# Mutational analysis of an antibody Fv against a colicin D immunity protein domain

Target, a colicin D immunity protein domain-containing protein from the Chryseobacterium group: MNITRRELINICNRFLDDKISKEEIIHFATSVMFDDEDKYECEDEIVEEILAQWDNVHTQSKINTNSIKLLRNALLKMEL

Starting antibody Fv, heavy and light variable domains: VH: EVKLEESGAELVRPGASVTLSCAASGYILLLFLLHWVKQPPVGGLEWIGTLAPLLDGKAYNQNFKGRATLTADKSSSTAYMELRSLTSEDSAVYYCTRGTIIRSPNGYVYYFDYWGQGTSVTVSS VL: DIQMTQSPSSLSASLGGKVTITCQSSQDVPLYLGWYQHKPGKGPRLLIHYGKYLQPDIPSRFSGSGSGRDYSFSISNLEPEDTATYYCLQTGSQSWTFGAGTKLELK

Predicted starting complex, target first:
């Protein structure tokens, strides 16, 4: 599965729609960053940076509506 | 092109505070870690602290904890470091630097990839 | 806090020669170690990350090795532009620590 900026936007939207939890976002980030089964491709430095921050035990507690909105808005501006 | 433009030289008295700025361009400040590093006139580099603007994460070197405050203004793409209770030992060049990651076989590691030009702070009576 | 003991503090070497700098940490930093070059008037430059991997555009005459607590950095075929101060940096914890630096002078 190729993890792109559009995939992160989709994750943000699903979180804001209460379709996934913070814990599911963290689990996804960990799975991509520690990809033992070679399931994921990620070649975008911004995507990797965000996944690292979502995985980090010192920052993951701040995955909330405000930070997800900020992230989504930043990603959408880049895709224009 | 990623650029970090730091504020100009400061001359301050012992016991005062100073606020240094770091204006980011060529990338989105919100999405990356930003760090501050001290270079004294004699001796080596010392990490001061790290700001994660997106998630409002902060970490400080114990030598500066309680004396340093890292903030960012997301609308102006500018980060700030306030350093309080200055002594002559705080006379140094202060760098801001961007953090990013490199993936390794079993994880990832942060490193400093772009640096500001440095701000000279002189503490004298 | 993790201490980084970097040695030597200074080196003088000949063009075309080889130098080796070491860093020892007070705790394991499982390859979370970078090597930086710092020239006067410029910000530091990352040469090697994760203990051994060269950054893009860094000549292969720079190398790094080691693991755990003991790390080495070498420059072979020394050139005049290699005159600089070199630092190790550990990022294996939330409190990051530079070595004291090694000043390299070419004669």

## The site and the starting interface

Every structure and every effect on binding described here is a computational inference; nothing has been measured. Immunity proteins of this kind protect colicin-producing bacteria from their own toxin. Binder residues carry the prefix H: (heavy chain) or L: (light chain), and residues without a prefix belong to the target. Antibody numbering is sequential along each chain.

The modelled site is mostly helical and has three kinds of surface. Glu45, Glu48 and Glu49 form an acidic stretch. Leu70, Leu71 and Met78 offer hydrophobic surface. Between and around them lie more mixed residues, including Met33, Phe34, Ala52, Gln53, Asp55, His58, Thr59 and Lys62.

The heavy chain makes nearly all the starting contacts. In CDR-H1, H:Ile28 meets Met78, H:Leu30 meets Leu70, H:Leu31 meets Ile46 and Ile50, and H:Phe32 covers Glu45, Ile46 and Glu49. The backbone of H:Leu31 also hydrogen-bonds to Gln53. In CDR-H2, H:Leu54 rests on Leu71, and H:Leu55 on Gln53, Thr59 and Lys62. In CDR-H3, H:Ile101 touches Glu48, H:Arg103 forms a salt bridge with Glu48, and H:Tyr108 sits among Met33, Phe34, Ala52 and Asp55. The light chain contributes L:Gln94, against His58.

Each variant below is compared with the template, meaning the best design at that point.

## H:p.Gly107Leu

This mutation gives a bare position in CDR-H3 a branched hydrophobic side chain. Predicted binding is essentially unchanged, and the template stays as it is. H:Gly107 lies at the margin of Met33 and Phe34, and H:Leu107 has only a marginal contact with Phe34. L:Gln94 gains a hydrogen bond to His58, with no visible benefit. The added hydrophobic bulk probably counts for little because it finds almost no target surface.

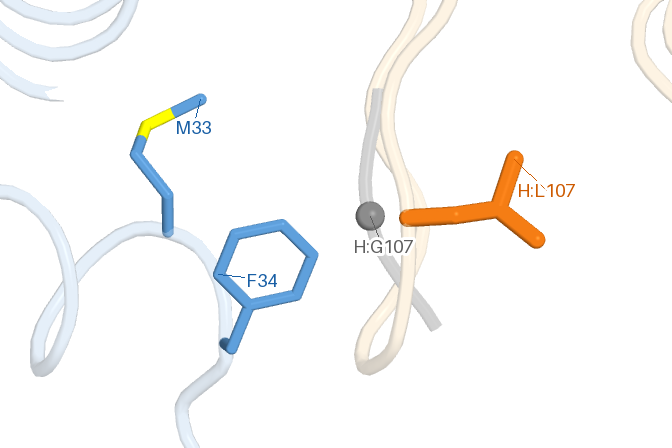
Close-up of H:p.Gly107Leu with target residues Met33 and Phe34; the old side chain is gray, the new one orange and the target's residues blue. Each close-up shows one of several predicted models, with close polar atoms joined by dashes; the description keeps to bonds found in a majority of the models.

## H:p.Leu55Asp

In CDR-H2, a hydrophobic side chain is exchanged for a shorter, negatively charged one. The variant scores far below the template in predicted binding and is not retained. H:Leu55 packs against Gln53, Thr59 and the side chain of Lys62. With H:Asp55, the model offers no reliable placement of the complex. A likely reason is that a charged carboxylate cannot replace the hydrophobic packing, even with a lysine nearby.

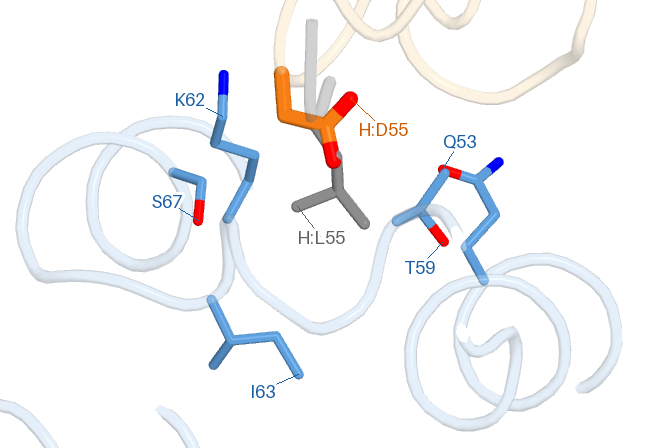
Close-up of H:p.Leu55Asp, the variant laid onto the earlier design's pose, with target residues Gln53, Thr59, Lys62, Ile63 and Ser67.

## H:p.Phe32Lys

Here an aromatic residue of CDR-H1 becomes a flexible, positively charged one, facing an acidic part of the target. The mutation is predicted to impair binding severely, so H:Phe32 remains. The phenylalanine covers Ile46 as well as Glu45 and Glu49. No dependable pose is obtained with H:Lys32. On charge alone, lysine looks suited to two glutamates; the result suggests that losing the aromatic, hydrophobic surface matters more.

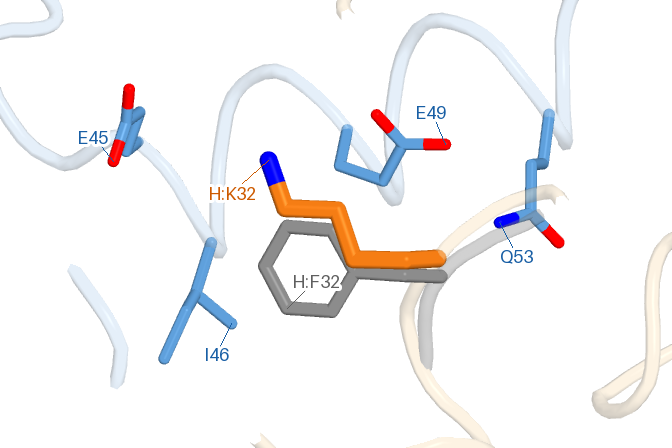
Close-up of H:p.Phe32Lys with target residues Glu45, Ile46, Glu49 and Gln53.

## H:p.Leu33Tyr

This variant places a larger, aromatic side chain with a hydroxyl group next to H:Phe32 in CDR-H1. Predicted binding is greatly reduced, and the mutation is not carried forward. Locally, the contacts look richer: H:Leu33 only grazes Glu49 and Gln53, whereas H:Tyr33 packs against Gln53 and hydrogen-bonds to Asn56.

The losses lie elsewhere. H:Arg103 no longer packs on Glu48, H:Tyr108 loses its hydrogen bond to the backbone of Ala52, and H:Asp113 comes close to the like-charged Glu45. The extra bulk may disturb neighbouring contacts that are worth more than those it gains.

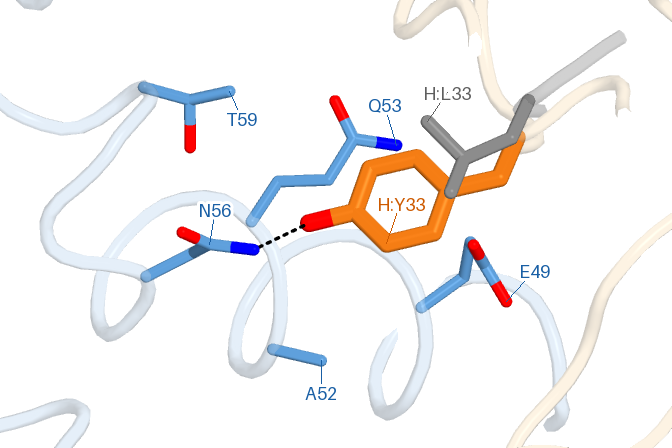
Close-up of H:p.Leu33Tyr with target residues Glu49, Ala52, Gln53, Asn56 and Thr59.

## H:p.Tyr108Thr

In CDR-H3, a large aromatic side chain gives way to a small one that still carries a hydroxyl. The variant scores far below the template in predicted binding, and H:Tyr108 is kept. The tyrosine packs on Met33, Phe34, Ala52 and Asp55, and its side chain hydrogen-bonds to Asp55 and to the backbone of Ala52. H:Thr108 keeps only a faint contact with Met33. A new hydrogen bond from L:Gln94 to His58 does not compensate. Threonine is probably too small to fill the space or reach the same partners.

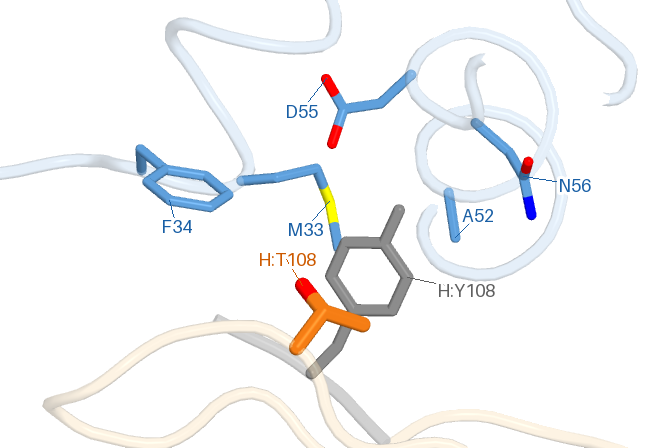
Close-up of H:p.Tyr108Thr with target residues Met33, Phe34, Ala52, Asp55 and Asn56.

## H:p.Arg98Leu

At the start of CDR-H3, a positive charge is replaced by a neutral hydrophobic side chain. The mutation is predicted to impair binding strongly, and the template is unchanged. In the model, H:Arg98 makes only slight contact with Glu45, yet with H:Leu98 the complex is no longer placed with confidence. The contacts alone do not account for so large an effect; the loss of a positive charge near a glutamate is a plausible contribution.

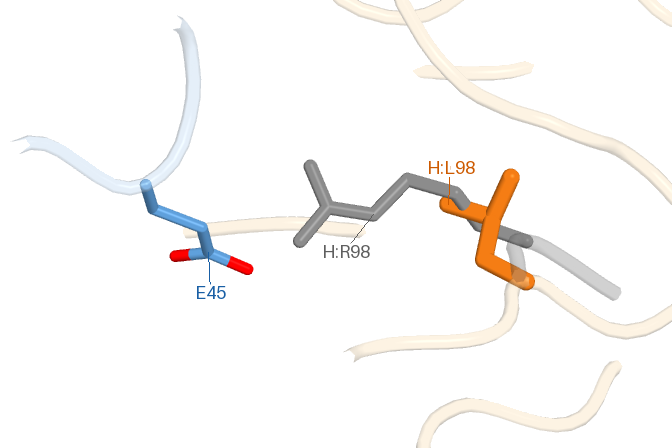
Close-up of H:p.Arg98Leu with target residue Glu45.

## H:p.Leu54Met

This mutation in CDR-H2 swaps one hydrophobic side chain for another, unbranched and more flexible. Predicted binding is much reduced, and H:Leu54 stays. The leucine packs on Leu71, while the methionine variant yields no trustworthy pose. Polarity hardly explains this, since both residues are hydrophobic. The shape of the side chain may matter here, but the contacts do not settle it.

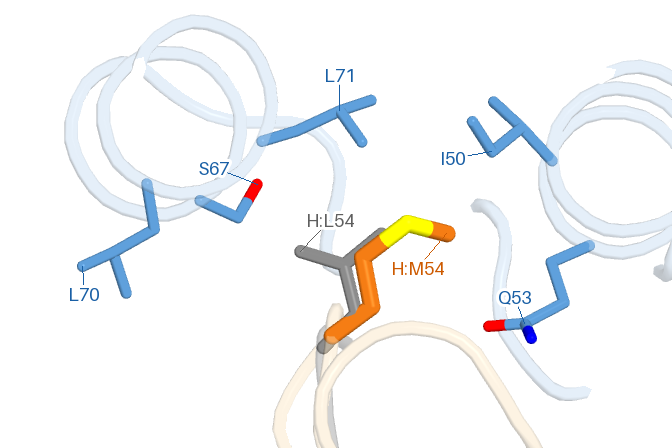
Close-up of H:p.Leu54Met with target residues Ile50, Gln53, Ser67, Leu70 and Leu71.

## L:p.Gln94Ala

In CDR-L3, a polar amide side chain is cut back to a methyl group. The variant scores level with the template in predicted binding and is not adopted. Both L:Gln94 and L:Ala94 pack against His58, so the contact survives the truncation. The amide therefore appears dispensable.

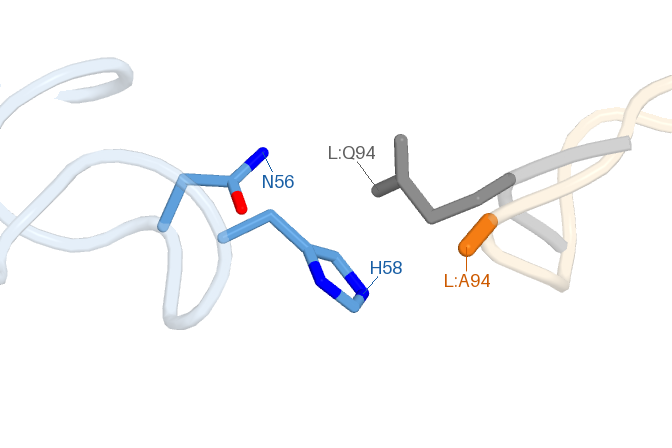
Close-up of L:p.Gln94Ala with target residues Asn56 and His58.

## H:p.Asn106Gly

Here a polar side chain in CDR-H3 is removed altogether, leaving glycine beside H:Gly107. The mutation is predicted to improve binding, and H:Gly106 is carried forward into the template. Direct contacts do not explain the gain, as both residues merely skim Phe34. One possibility is that glycine, having no side chain, lets the loop settle more favourably.

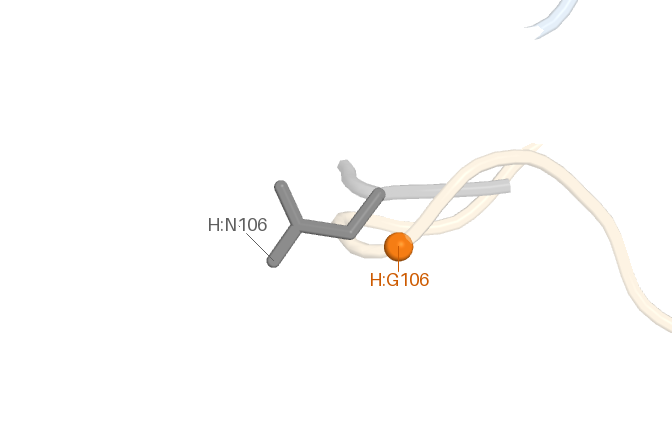
Close-up of H:p.Asn106Gly, with no target residue close enough to be drawn.

## H:p.Tyr108His

With H:Gly106 in place, the central tyrosine of CDR-H3 is changed to a smaller aromatic ring without a hydroxyl. Predicted binding is again far below that of the template, and the tyrosine is retained. H:His108 still packs on Met33 and Phe34, but the contacts with Ala52 and Asp55 disappear, including both hydrogen bonds. H:Arg103 also loses a hydrogen bond to the backbone of Met33. An aromatic ring by itself seems insufficient; tyrosine's size and hydroxyl probably both contribute.

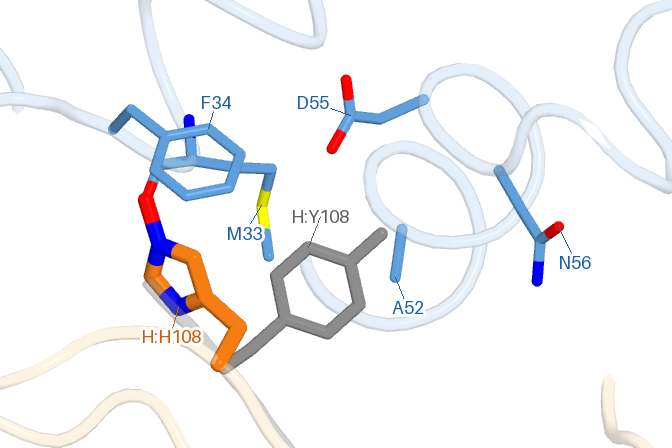
Close-up of H:p.Tyr108His with target residues Met33, Phe34, Ala52, Asp55 and Asn56.

## H:p.Gly57Ala

This variant adds a single methyl group in CDR-H2, two positions after H:Leu55. It scores above the template in predicted binding, and H:Ala57 joins H:Gly106 in the new template. H:Gly57 has no lasting contact with the target, whereas H:Ala57 packs on Thr59. The small added contact is a reasonable explanation for the gain.

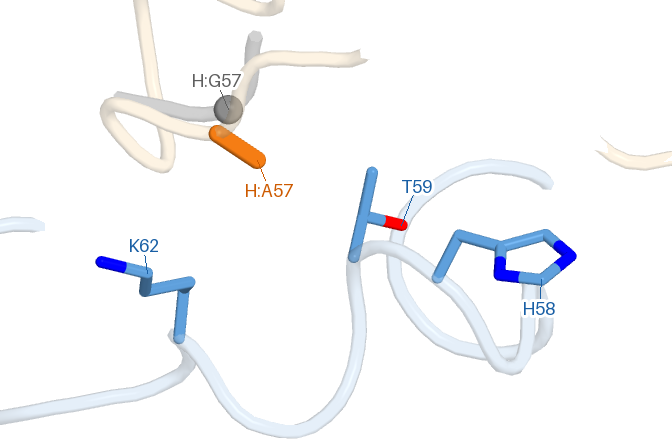
Close-up of H:p.Gly57Ala with target residues His58, Thr59 and Lys62.

## H:p.Thr100Lys

In CDR-H3, a short hydroxyl-bearing side chain is replaced by a long, positively charged one near the acidic stretch. Predicted binding is about the same, and the template keeps H:Thr100. The threonine hydrogen-bonds to Glu49; the lysine instead packs on Glu45 and forms a salt bridge with it.

Other contacts shift too. The backbone of H:Ile101 gains a hydrogen bond to Glu49, but H:Ile101 stops packing on Ala52 and H:Tyr110 loses its hydrogen bond to Asn56. The gains and losses plausibly cancel.

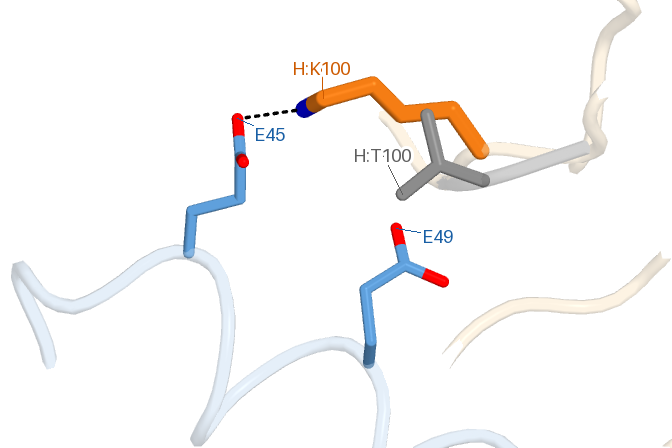
Close-up of H:p.Thr100Lys with target residues Glu45 and Glu49.

## H:p.Tyr108Phe

This mutation keeps the six-membered aromatic ring at position 108 and removes only its hydroxyl. Predicted binding is reduced, though less drastically than with threonine or histidine, and H:Tyr108 remains. H:Phe108 packs on Met33 alone. The hydrogen bonds to Asp55 and to the backbone of Ala52 are gone, as is the packing on Phe34, Ala52 and Asp55. Loss of the hydroxyl is the likely cause, since it is the only chemical change.

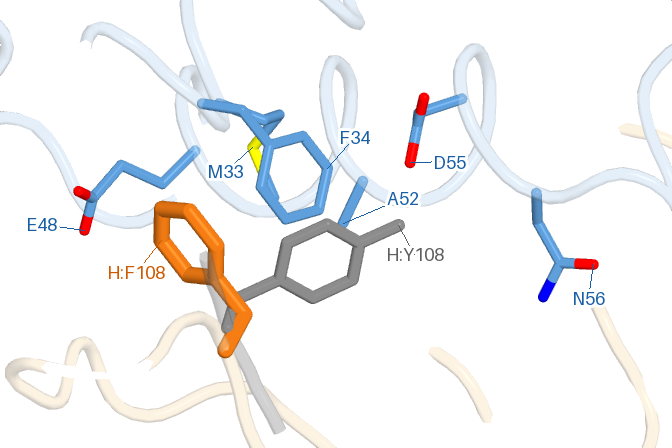
Close-up of H:p.Tyr108Phe with target residues Met33, Phe34, Glu48, Ala52, Asp55 and Asn56.

## H:p.Leu55Asp, in the template with H:Gly106 and H:Ala57

The exchange of leucine for aspartate in CDR-H2 is now made in the updated template. It is again predicted to impair binding severely, and the leucine stays. In this background H:Leu55 packs on Ile63 as well as Gln53, Thr59 and Lys62, while H:Asp55 once more gives no reliable pose. The same inference holds: a negative charge poorly replaces hydrophobic packing.

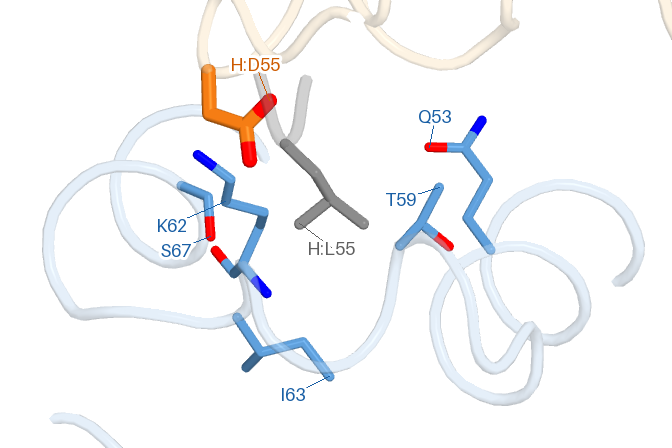
Close-up of H:p.Leu55Asp, the variant laid onto the earlier design's pose, with target residues Gln53, Thr59, Lys62, Ile63 and Ser67.

## H:p.Leu54Gly

At the neighbouring CDR-H2 position, the whole hydrophobic side chain is removed. The variant scores far below the template in predicted binding and is set aside. H:Leu54 packs on Leu70 and Leu71; H:Gly54 only brushes Ser67 and Leu70. The damage extends into CDR-H1, where H:Leu30 loses its packing on Leu70 and H:Leu31 its packing on Ile50. Without a side chain, position 54 probably no longer helps to hold this hydrophobic cluster together.

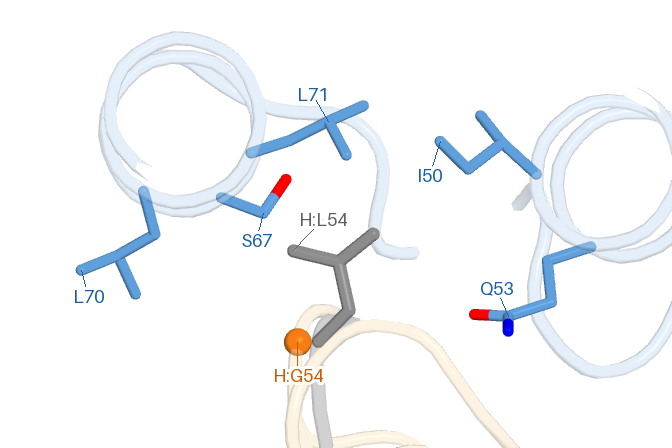
Close-up of H:p.Leu54Gly with target residues Ile50, Gln53, Ser67, Leu70 and Leu71.

## H:p.Ala52Ser

This CDR-H2 mutation adds a hydroxyl to a small side chain. Predicted binding is unchanged, and H:Ala52 is kept. The alanine has slight contact with Gln53 and Thr59, while the serine forms a hydrogen bond to Gln53. That bond brings no predicted advantage, perhaps because its value is offset by the cost of burying a polar group.

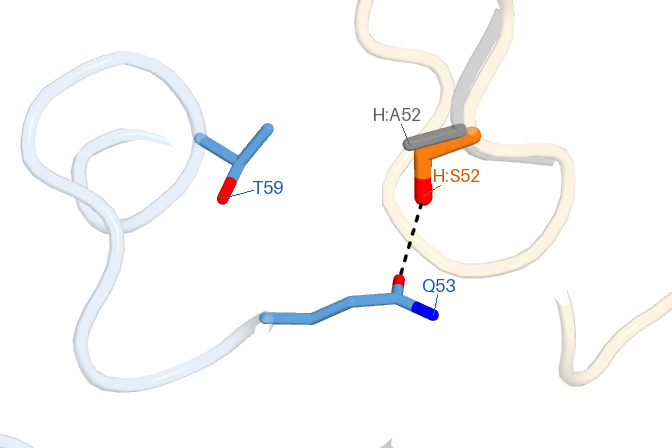
Close-up of H:p.Ala52Ser with target residues Gln53 and Thr59.

## H:p.Arg98Ala

The arginine that opens CDR-H3 is here reduced to a methyl group. Predicted binding falls far below that of the template, and H:Arg98 is retained. In this template the arginine forms a salt bridge with Glu45; with H:Ala98 the pose becomes unreliable. Losing the positive charge is the likely reason, in keeping with the leucine variant at this position.

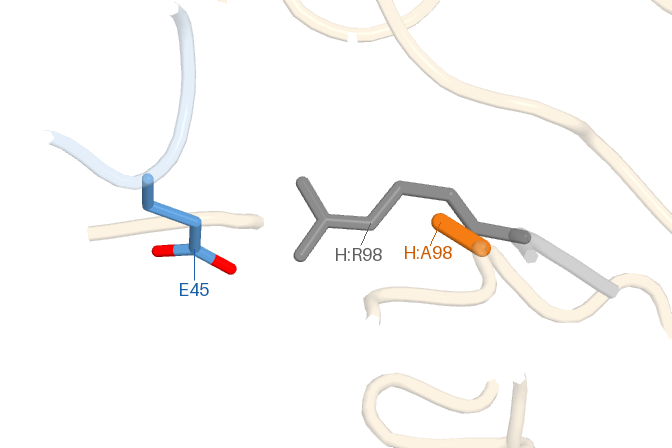
Close-up of H:p.Arg98Ala with target residue Glu45.

## H:p.Gly106Ser

A small polar side chain is introduced at the glycine carried in the template's CDR-H3. The variant scores below the template in predicted binding, so H:Gly106 stays. Both residues touch Phe34 only lightly, but H:Arg103 loses its hydrogen bond to the backbone of Met33. Along with the asparagine-to-glycine result, this suggests that a side chain here, even a small one, is unfavourable.

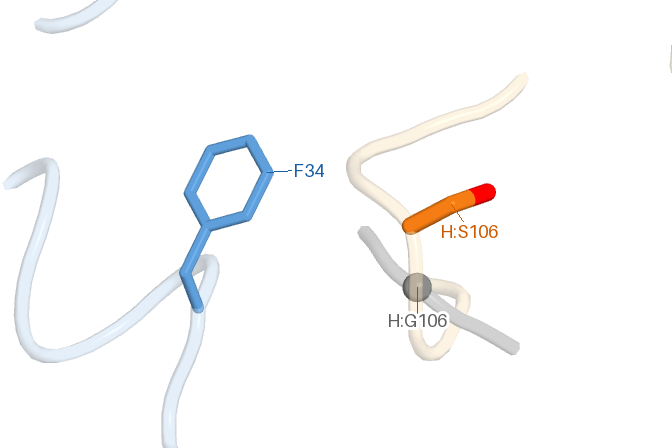
Close-up of H:p.Gly106Ser with target residue Phe34.

## The resulting design

The best design overall combines H:p.Asn106Gly/p.Gly57Ala, with the light chain unaltered. It is predicted to bind better than the starting antibody, and its interface is modelled with confidence.

Final antibody Fv, heavy and light variable domains: VH: EVKLEESGAELVRPGASVTLSCAASGYILLLFLLHWVKQPPVGGLEWIGTLAPLLDAKAYNQNFKGRATLTADKSSSTAYMELRSLTSEDSAVYYCTRGTIIRSPGGYVYYFDYWGQGTSVTVSS VL: DIQMTQSPSSLSASLGGKVTITCQSSQDVPLYLGWYQHKPGKGPRLLIHYGKYLQPDIPSRFSGSGSGRDYSFSISNLEPEDTATYYCLQTGSQSWTFGAGTKLELK

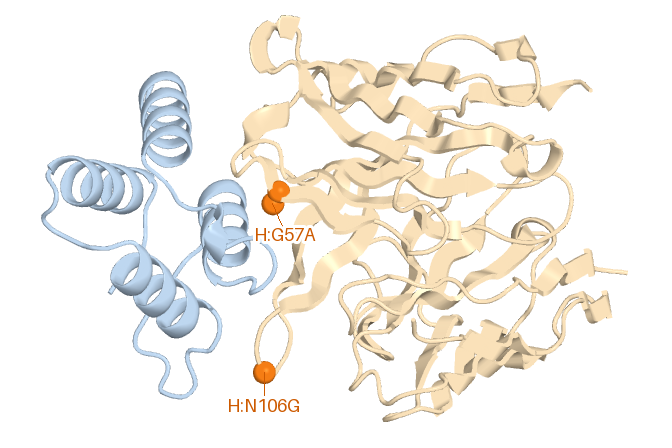
The whole final complex, with the target pale blue, the binder pale orange and the side chains that differ from the start shown as orange spheres.

## What this target wants from a binder

The predictions favor a heavy chain that combines hydrophobic packing with a few well-placed polar contacts. H:Tyr108 is the most thoroughly tested position. It calls for a full-sized aromatic ring with a hydroxyl, next to Met33, Phe34, Ala52 and Asp55; threonine, histidine and phenylalanine all score lower.

In CDR-H2, position 54 favors leucine against Leu70 and Leu71, since neither methionine nor glycine is an adequate substitute. Position 55 also favors leucine, and aspartate is best avoided there. In CDR-H1, H:Phe32 suits the mixed surface of Glu45, Ile46 and Glu49, while tyrosine at position 33 is better avoided.

The acidic stretch rewards positive charge only in the right place. H:Arg98 appears important opposite Glu45, as both neutral replacements fail in the predictions. Yet lysine at position 32 is strongly unfavourable, and lysine at position 100 brings no net gain despite its salt bridge.

Small residues serve best at two positions: alanine at H:57, where it reaches Thr59, and glycine at H:106, where the reason remains uncertain. The tested changes at H:52, H:100, H:107 and L:94 make little predicted difference, so new contacts there are no guarantee of improvement. H:Ile28, H:Leu30, H:Leu31, H:Ile101, H:Arg103 and H:Tyr110 also make contacts in the final model, but none is mutated here, and their individual importance remains open.